# A minibinder for an archaeal HAD family phosphatase

The target is a HAD family phosphatase from Nanoarchaeota archaeon.

Target sequence: MKDAGNKNNIEAVIFDFGGVIIDNPLPGMLNYSANFLKVPLESFDGARKKYLGDFARGKLPEAEFWKRICGELGIKVPQTNCSIWGAAFFHNYLLRDSMLDFVASLQENGYKTGLISNTEPPALGSFVEDVRGRFDSCIYSCGVGYIKPEEKIYRCALEHLKVAPPSAVFIDDIAEYVQGARSVGMQGIQFHSEEQIKEELAGLGVKV

Starting binder: EEKIFGMTRKELSNLFIHYVEEFIYESKHSGDYKKLKINARKLLKMFKAFKDFFNDEAKEAYKEFLKVIN

Predicted structure:
């Protein structure tokens, strides 16, 4: 045991992408997609929930994603030469530069930094340069085959960073995903604001 | 067949071409210059990330994009 009197010295801070490093793009993506298909938003939202997980795991090709949704909605899959989901993401994500600056400051203070994102292949192509070189480890669900809150995606990040679970803190705006990290022994903070996570990280002994 | 992030050269190139075509259309028809600046920056970054992977059609689209933003 490294230090029995100091419960958990934090060595790594690991971030979600959507809703933390970027504004949550999903509402805009759902609107974009529903408008493209010319269906009510609620109908699209209800149908896509069944298939988005395997799409995000990289197990469901985008063509099959649309085929299944359109089949449920009783519509023909629109003809296109491009990714509809990729376009939806591209038009609806917005980078929070202040959060990237914060990640850089943590690195300067000696912490390992990580990213864990539930991401579909065409969305990843749009943002990879925004995060390239900004984290010590980036884990994308479509690259590893697991999504949050599955235990294995957190373990992938811990293995890449070479950090024991109690010495890592995971930050995500979705409570279920924070709980997933806790289930593998990590510390967890639900994101509400940049100020709030800085206060909670300081409470864990992180130099912020 | 070589893939990056689960996408082939053709798939990623076609995605980029589509974004450029939408950008050019919006640059001629939209008054939302803040959104245009953000999307231009996204396209510059995407090309930087994948230029050696993109096919010739995507590279030609990038040249047309540069004419619009310069």
């Amino acid at each position: 045991m490294k230090d029995a009197g100091n419960k958990n010295n934090i060595e790594a801070v690991i971030f979600d992408f959507g809703g933390v490093i970027i504004d949550n793009p999903l509402p805009g993506m759902l609107n974009y997609s529903a408008n493209f298909l010319k269906v009510p938003l609620e109908s699209f939202d209800g149908a896509r929930k069944k298939y988005l997980g395997d799409f995000a795991r990289g197990k469901l090709p985008e063509a099959e994603f649309w085929k299944r949704i359109c089949g449920e909605l009783g519509i023909k899959v629109p003809q296109t030469n491009c990714s509809i989901w990729g376009a939806a993401f591209f038009h609806n994500y917005l980078l929070r530069d202040s959060m990237l600056d914060f990640v850089a400051s943590l690195q300067e203070n000696g912490y390992k930094t990580g990213l864990i994102s539930n991401t579909e292949p065409p969305a990843l192509g749009s943002f990879v340069e925004d995060v390239r070189g900004r984290f010590d480890s980036c884990i994308y669900s479509c690259g590893v085959g697991y999504i949050k809150p599955e235990e294995k995606i957190y373990r992938c990040a811990l293995e890449h960073l070479k950090v024991a679970p109690p010495s890592a803190v995971f930050i995500d705006d979705i409570a279920e995903y924070v709980q997933g990290a806790r289930s593998v022994g990590m510390q967890g903070i639900q994101f509400h604001s940049e100020e709030q996570i800085k206060e909670e990280l300081a409470g864990l002994g992180v130099k912020v | 067949e070589e893939k990056i992030f689960g996408m082939t050269r053709k798939e990623l190139s076609n995605l980029f071409i589509h974004y450029v075509e939408e950008f050019i259309y919006e640059s001629k028809h939209s008054g939302d210059y803040k959104k245009l600046k953000i999307n231009a920056r996204k396209l510059l970054k995407m090309f930087k990330a994948f230029k050696d992977f993109f096919n010739d059609e995507a590279k030609e689209a990038y040249k047309e994009f540069l004419k619009v933003i310069n």

Every structure and binding effect described here is predicted by computation rather than measured.

## Helix 1 and the loop before it

What does Y19->W do in the binder's first helix? Predicted affinity decreases. Y19 rests against target G86, A87 and F90, with hydrogen bonds to the G86 backbone and to S126. The mutant has no reliable placement on the target, perhaps because the larger indole does not fit. The starting binder remains the template, the best design so far, from which each mutant is made.

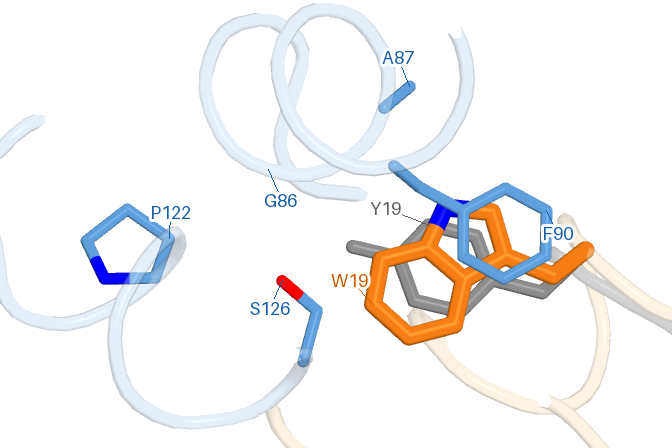
Y19->W beside target G86, A87, F90 and S126, with the old side chain gray, the new one orange and target residues blue. Only one of the repeated predictions is pictured each time, with dashes for its possible hydrogen bonds; the text goes by what most predictions agree on, which may be fewer bonds.

How does the binder respond to F5->Y, E26->L and D56->E together? The modelled interface improves. In the loop, Y5 keeps the contacts that F5 makes with target L124 and V128. Positions 26 (helix 1) and 56 (helix 3) make no lasting contact before or after. The contacts do not explain the gain or single out one substitution, and all three enter the template.

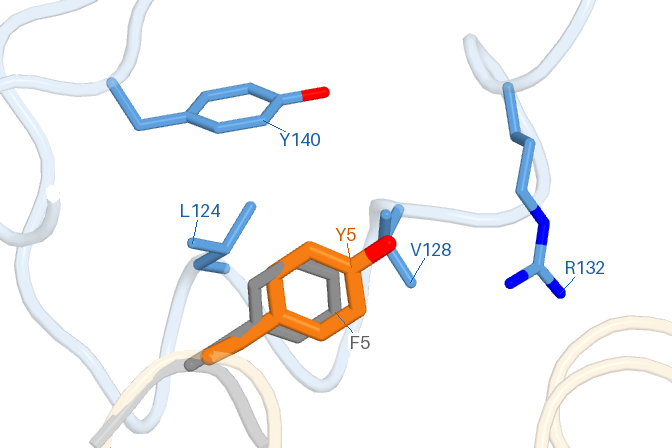
F5->Y near target L124, V128, R132 and Y140.

What follows from combining I4->A, E22->Q and R41->K? Predicted affinity decreases, and the mutant's position on the target is uncertain. In the template, E22 of helix 1 touches target H91 and hydrogen-bonds to it, while I4 in the loop and R41 in helix 2 have no regular partner. That makes E22->Q the natural suspect, though this mutant cannot isolate it.

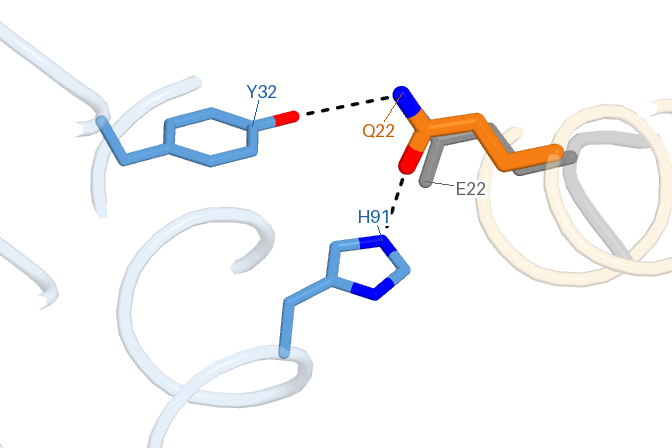
E22->Q with target Y32 and H91.

How does L12->F fare in helix 1? The modelled interface deteriorates. L12 only grazes target G125, whereas F12 lies against it, as binder Y5 now does too. However, binder M7 loses target P121, and binder F50 loses G125. The larger ring seems to make its contact at the expense of existing packing.

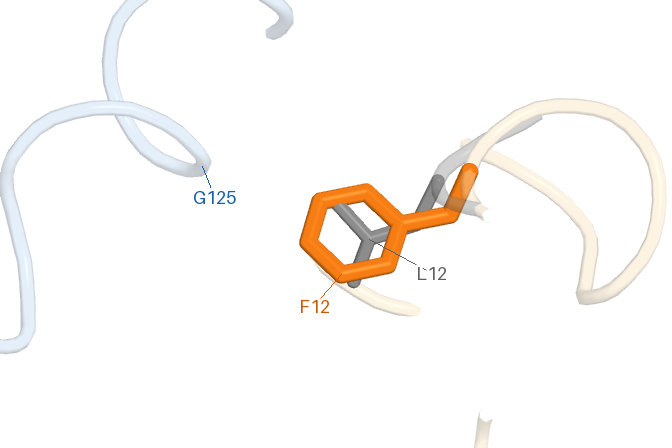
L12->F next to target G125.

## The two helices and the loop around target F90, H91 and G125

What happens with N39->M, L43->W and A49->H in helix 2? Predicted affinity decreases sharply. Template N39 and L43 both touch target F90, and A49 meets target E129. No dependable complex emerges for the mutant. All three side chains grow, so crowding is plausible, but the blame cannot be assigned to one.

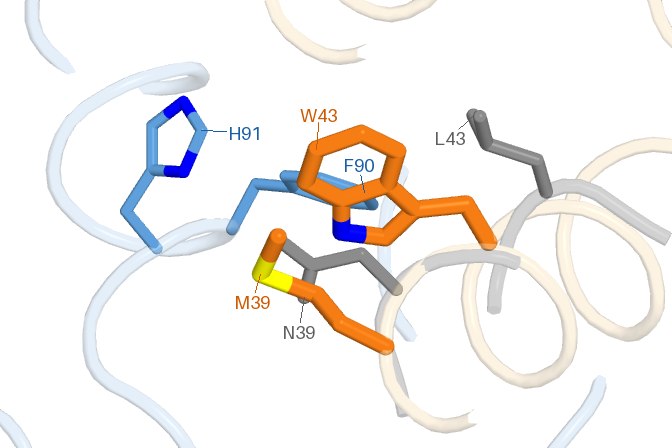
L43->W and N39->M near target F90 and H91, with the mutant laid onto the template's pose.

What does E22->Q do alone? Predicted affinity decreases, with no well-defined binding position. Glutamine has nearly the shape of glutamate but lacks its charge, which suggests that the hydrogen bond to target H91 works better with a carboxylate.

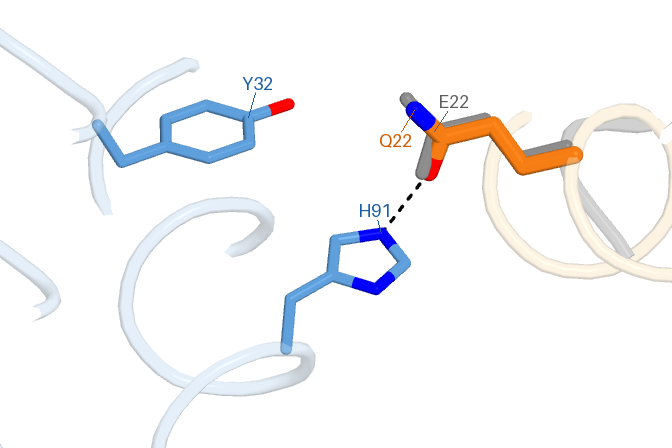
E22->Q beside target Y32 and H91.

What is the effect of Y5->K, N14->H and H18->A? The modelled interface deteriorates greatly, and the mutant cannot be placed reliably. In the template, Y5 covers target L124 and V128, while on helix 1, N14 brushes target N81 and C82 and H18 leans on C82. Putting a charge on a hydrophobic patch could be costly, as could removing the ring beside C82.

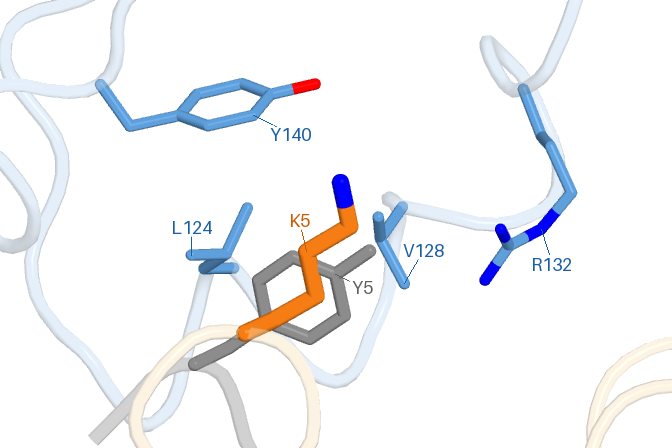
Y5->K near target L124, V128, R132 and Y140.

How does helix 2 respond to M46->P? There is a large decrease in predicted affinity, and no convincing bound arrangement. Binder M46 only skims target G125, so the loss of that contact seems too small a cause. Proline lacks a backbone amide hydrogen and probably distorts the helix that carries binder K42, L43 and K45.

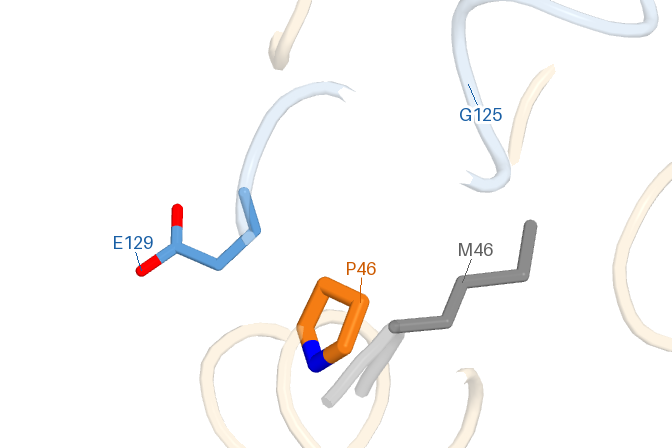
M46->P with target G125 and E129.

What comes of H18->F, N39->H and F50->K together? Predicted affinity decreases steeply. In the template, H18 meets target C82, N39 meets F90, and F50 of helix 2 lies over target G125 and V128. The mutant's contacts are unresolved. Lysine looks ill suited to the nonpolar site of F50, although either of the other substitutions may contribute.

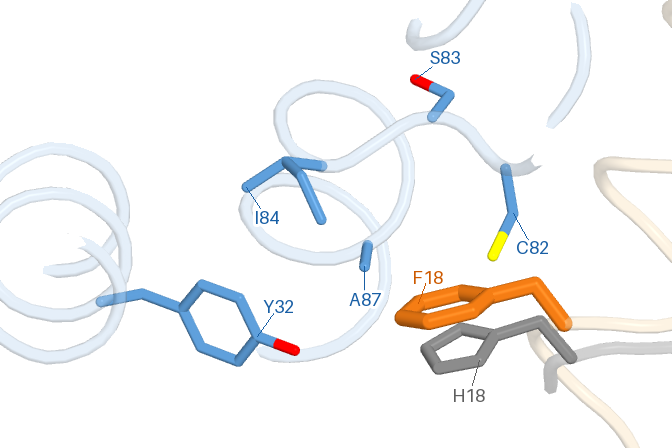
H18->F among target Y32, C82, S83, I84 and A87.

Where do N14->K, E22->V and K48->D lead? The modelled interface deteriorates. K14 brushes target N81 and C82 just as N14 does. V22 still touches target H91 but cannot hydrogen-bond to it, and D48 in helix 2 gives up a faint contact with target E129, which may repel it. Binder M7, N39 and K45 also lose their packing against target P121, F90 and E129, respectively.

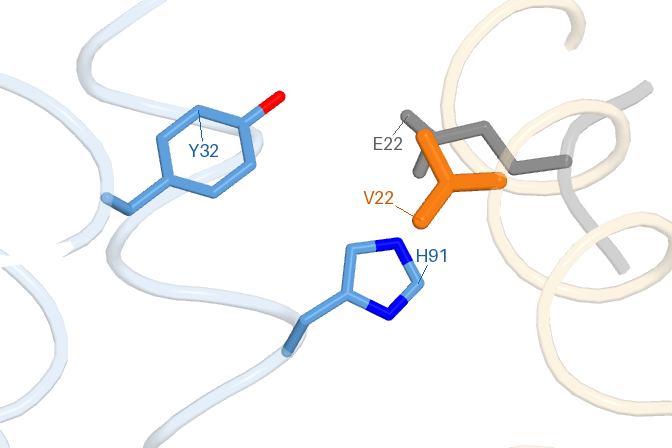
E22->V beside target Y32 and H91.

## The N-terminal loop and the contact with target H91

What does I4->A do by itself? Predicted affinity increases, and A4 joins the template. Neither side chain makes a lasting contact with the target, so the contacts leave this gain unexplained. It does suggest that I4->A is not the harmful part of the earlier mutant that combines it with E22->Q and R41->K.

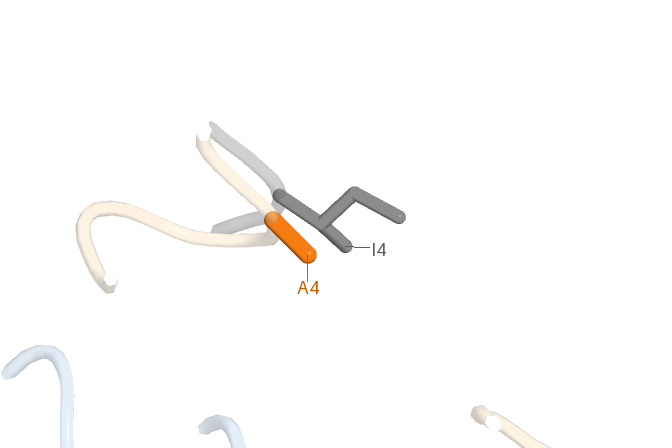
I4->A, with no target residue close enough to be drawn.

How does E22->Q behave in this new template? Predicted affinity decreases, this time by a wide margin. Template E22 still hydrogen-bonds to target H91, and the glutamine mutant again finds no trustworthy placement. This strengthens the inference that the charge matters.

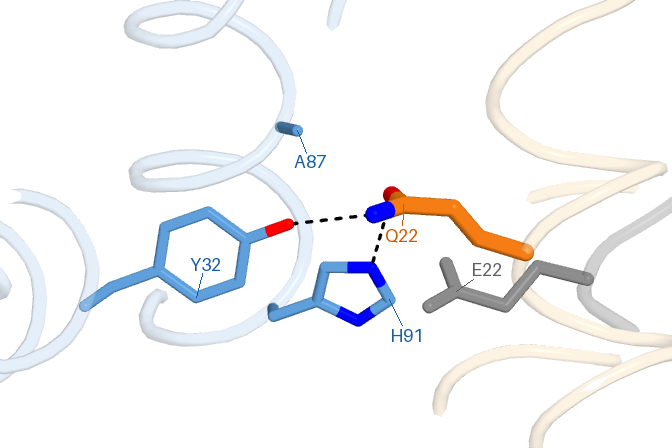
E22->Q near target Y32, A87 and H91.

What results from Y5->F, M7->Y and E22->D? The modelled interface deteriorates severely, leaving the binding position uncertain. Template Y5 touches target L124 and V128, M7 touches P121 and P122, and E22 bonds to H91. Phenylalanine makes the same contacts as Y5 in the starting binder, so suspicion falls more on the bulky Y7 or the shorter reach of D22, neither of which is tested alone.

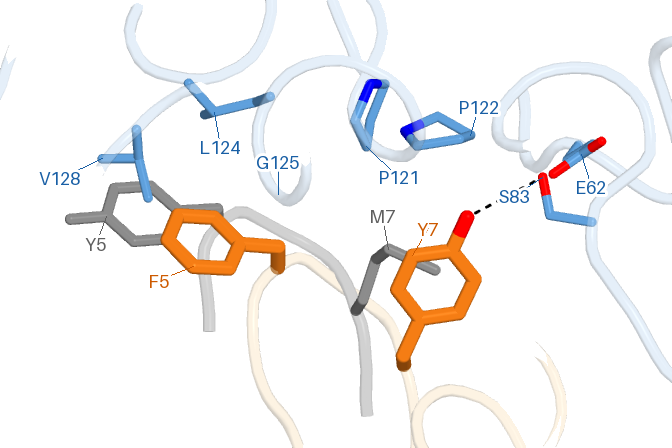
Y5->F and M7->Y near target P121, P122, L124, G125 and V128.

## The helices over target A87 and F90

What does Y19->L do in helix 1? Predicted affinity increases greatly, and L19 enters the template. Leucine gives up both of the tyrosine's hydrogen bonds and its contact with target G86, but keeps A87 and F90. Meanwhile binder L15 gains target A87, and binder M46 gains target F90 and S126. A smaller hydrophobic side chain apparently lets both helices settle more closely, which also fits the poorer result with tryptophan.

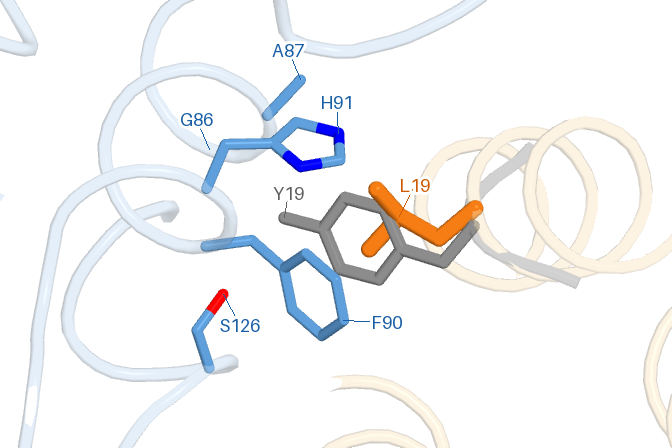
Y19->L among target G86, A87, F90, H91 and S126.

What about L15->V, one helical turn away? The modelled interface deteriorates sharply. L15 sits against target G86 and A87, whereas V15 scarcely reaches target S83. Binder M46 also shifts from target F90 and S126 to G125. The shorter, beta-branched valine probably cannot fill the space that leucine occupies.

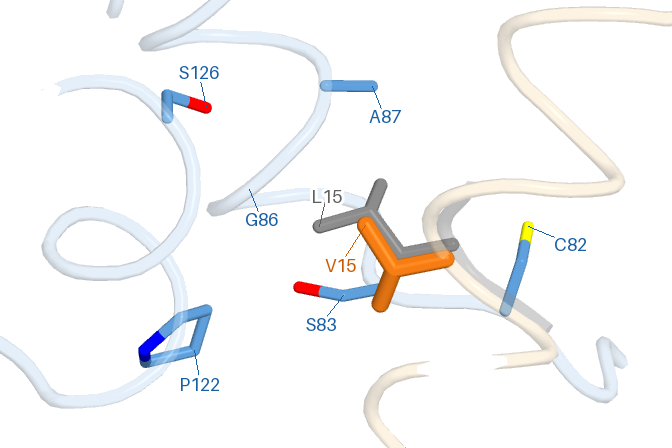
L15->V near target C82, S83, G86 and A87.

How do M7->F, K42->W and A49->N fare together? Predicted affinity decreases greatly, and the model yields no reliable complex. Template K42 lies along target F90 and Y93 and hydrogen-bonds to both backbones. M7 touches target P121 and P122, while A49 only grazes V128, E129 and R132. Tryptophan is unlikely to reproduce the lysine's bonds, but its share of the loss is not isolated.

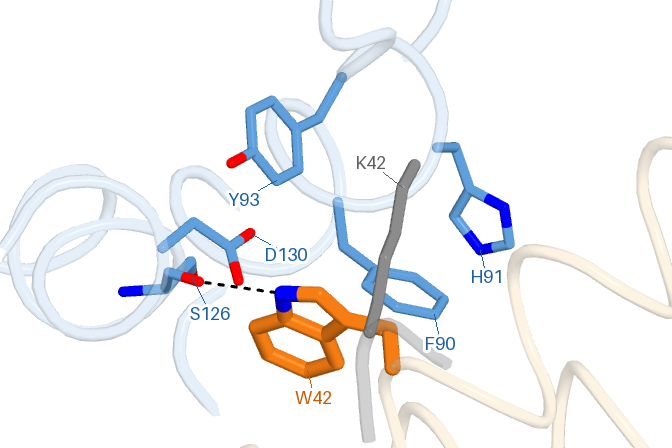
K42->W beside target F90, H91, Y93, S126 and D130.

## The whole interface

The best design carries I4->A, F5->Y, Y19->L, E26->L and D56->E. Its predicted affinity is far above that of the starting binder, and its interface is modelled with confidence.

Final binder: EEKAYGMTRKELSNLFIHLVEEFIYLSKHSGDYKKLKINARKLLKMFKAFKDFFNEEAKEAYKEFLKVIN

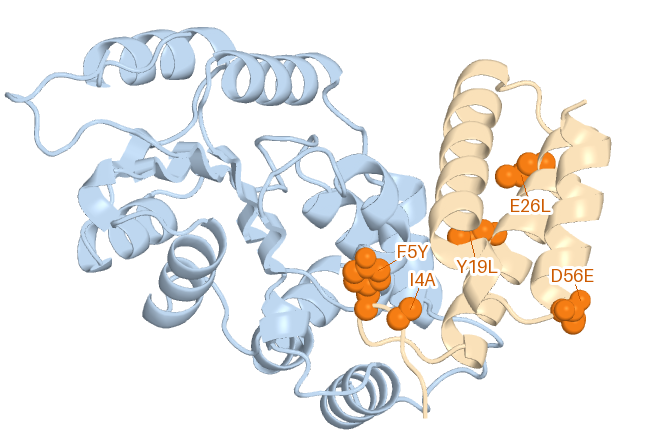
The final complex, with the target pale blue, the binder pale orange and side chains that differ from the start as orange spheres.

The predictions favor a closely fitted hydrophobic center over target G86, A87 and F90. Leucine is the best residue tested at binder positions 15 and 19, and binder N39, L43 and M46 complete the packing around F90. Nearby, they favor glutamate at binder position 22 to hydrogen-bond with target H91.

Other preferences are less certain, because they rest on contacts and combined mutants. Binder positions 5 and 50 appear to suit aromatic rings over target L124, G125 and V128, and position 7 a flexible methionine against target P121 and P122. Binder H18 and I38 cover target C82 and L94. Lysine at position 42 bonds to the backbone of target F90 and Y93, while binder K45 and K48 form salt bridges with target D130 and E129.

The predictions argue against tryptophan at binder position 19, phenylalanine at 12, valine at 15, glutamine at 22 and proline at 46. More tentatively, they disfavor charges on the hydrophobic patch around target V128 and added bulk around F90, where a snug fit appears to be worth more than the hydrogen bonds of a larger side chain.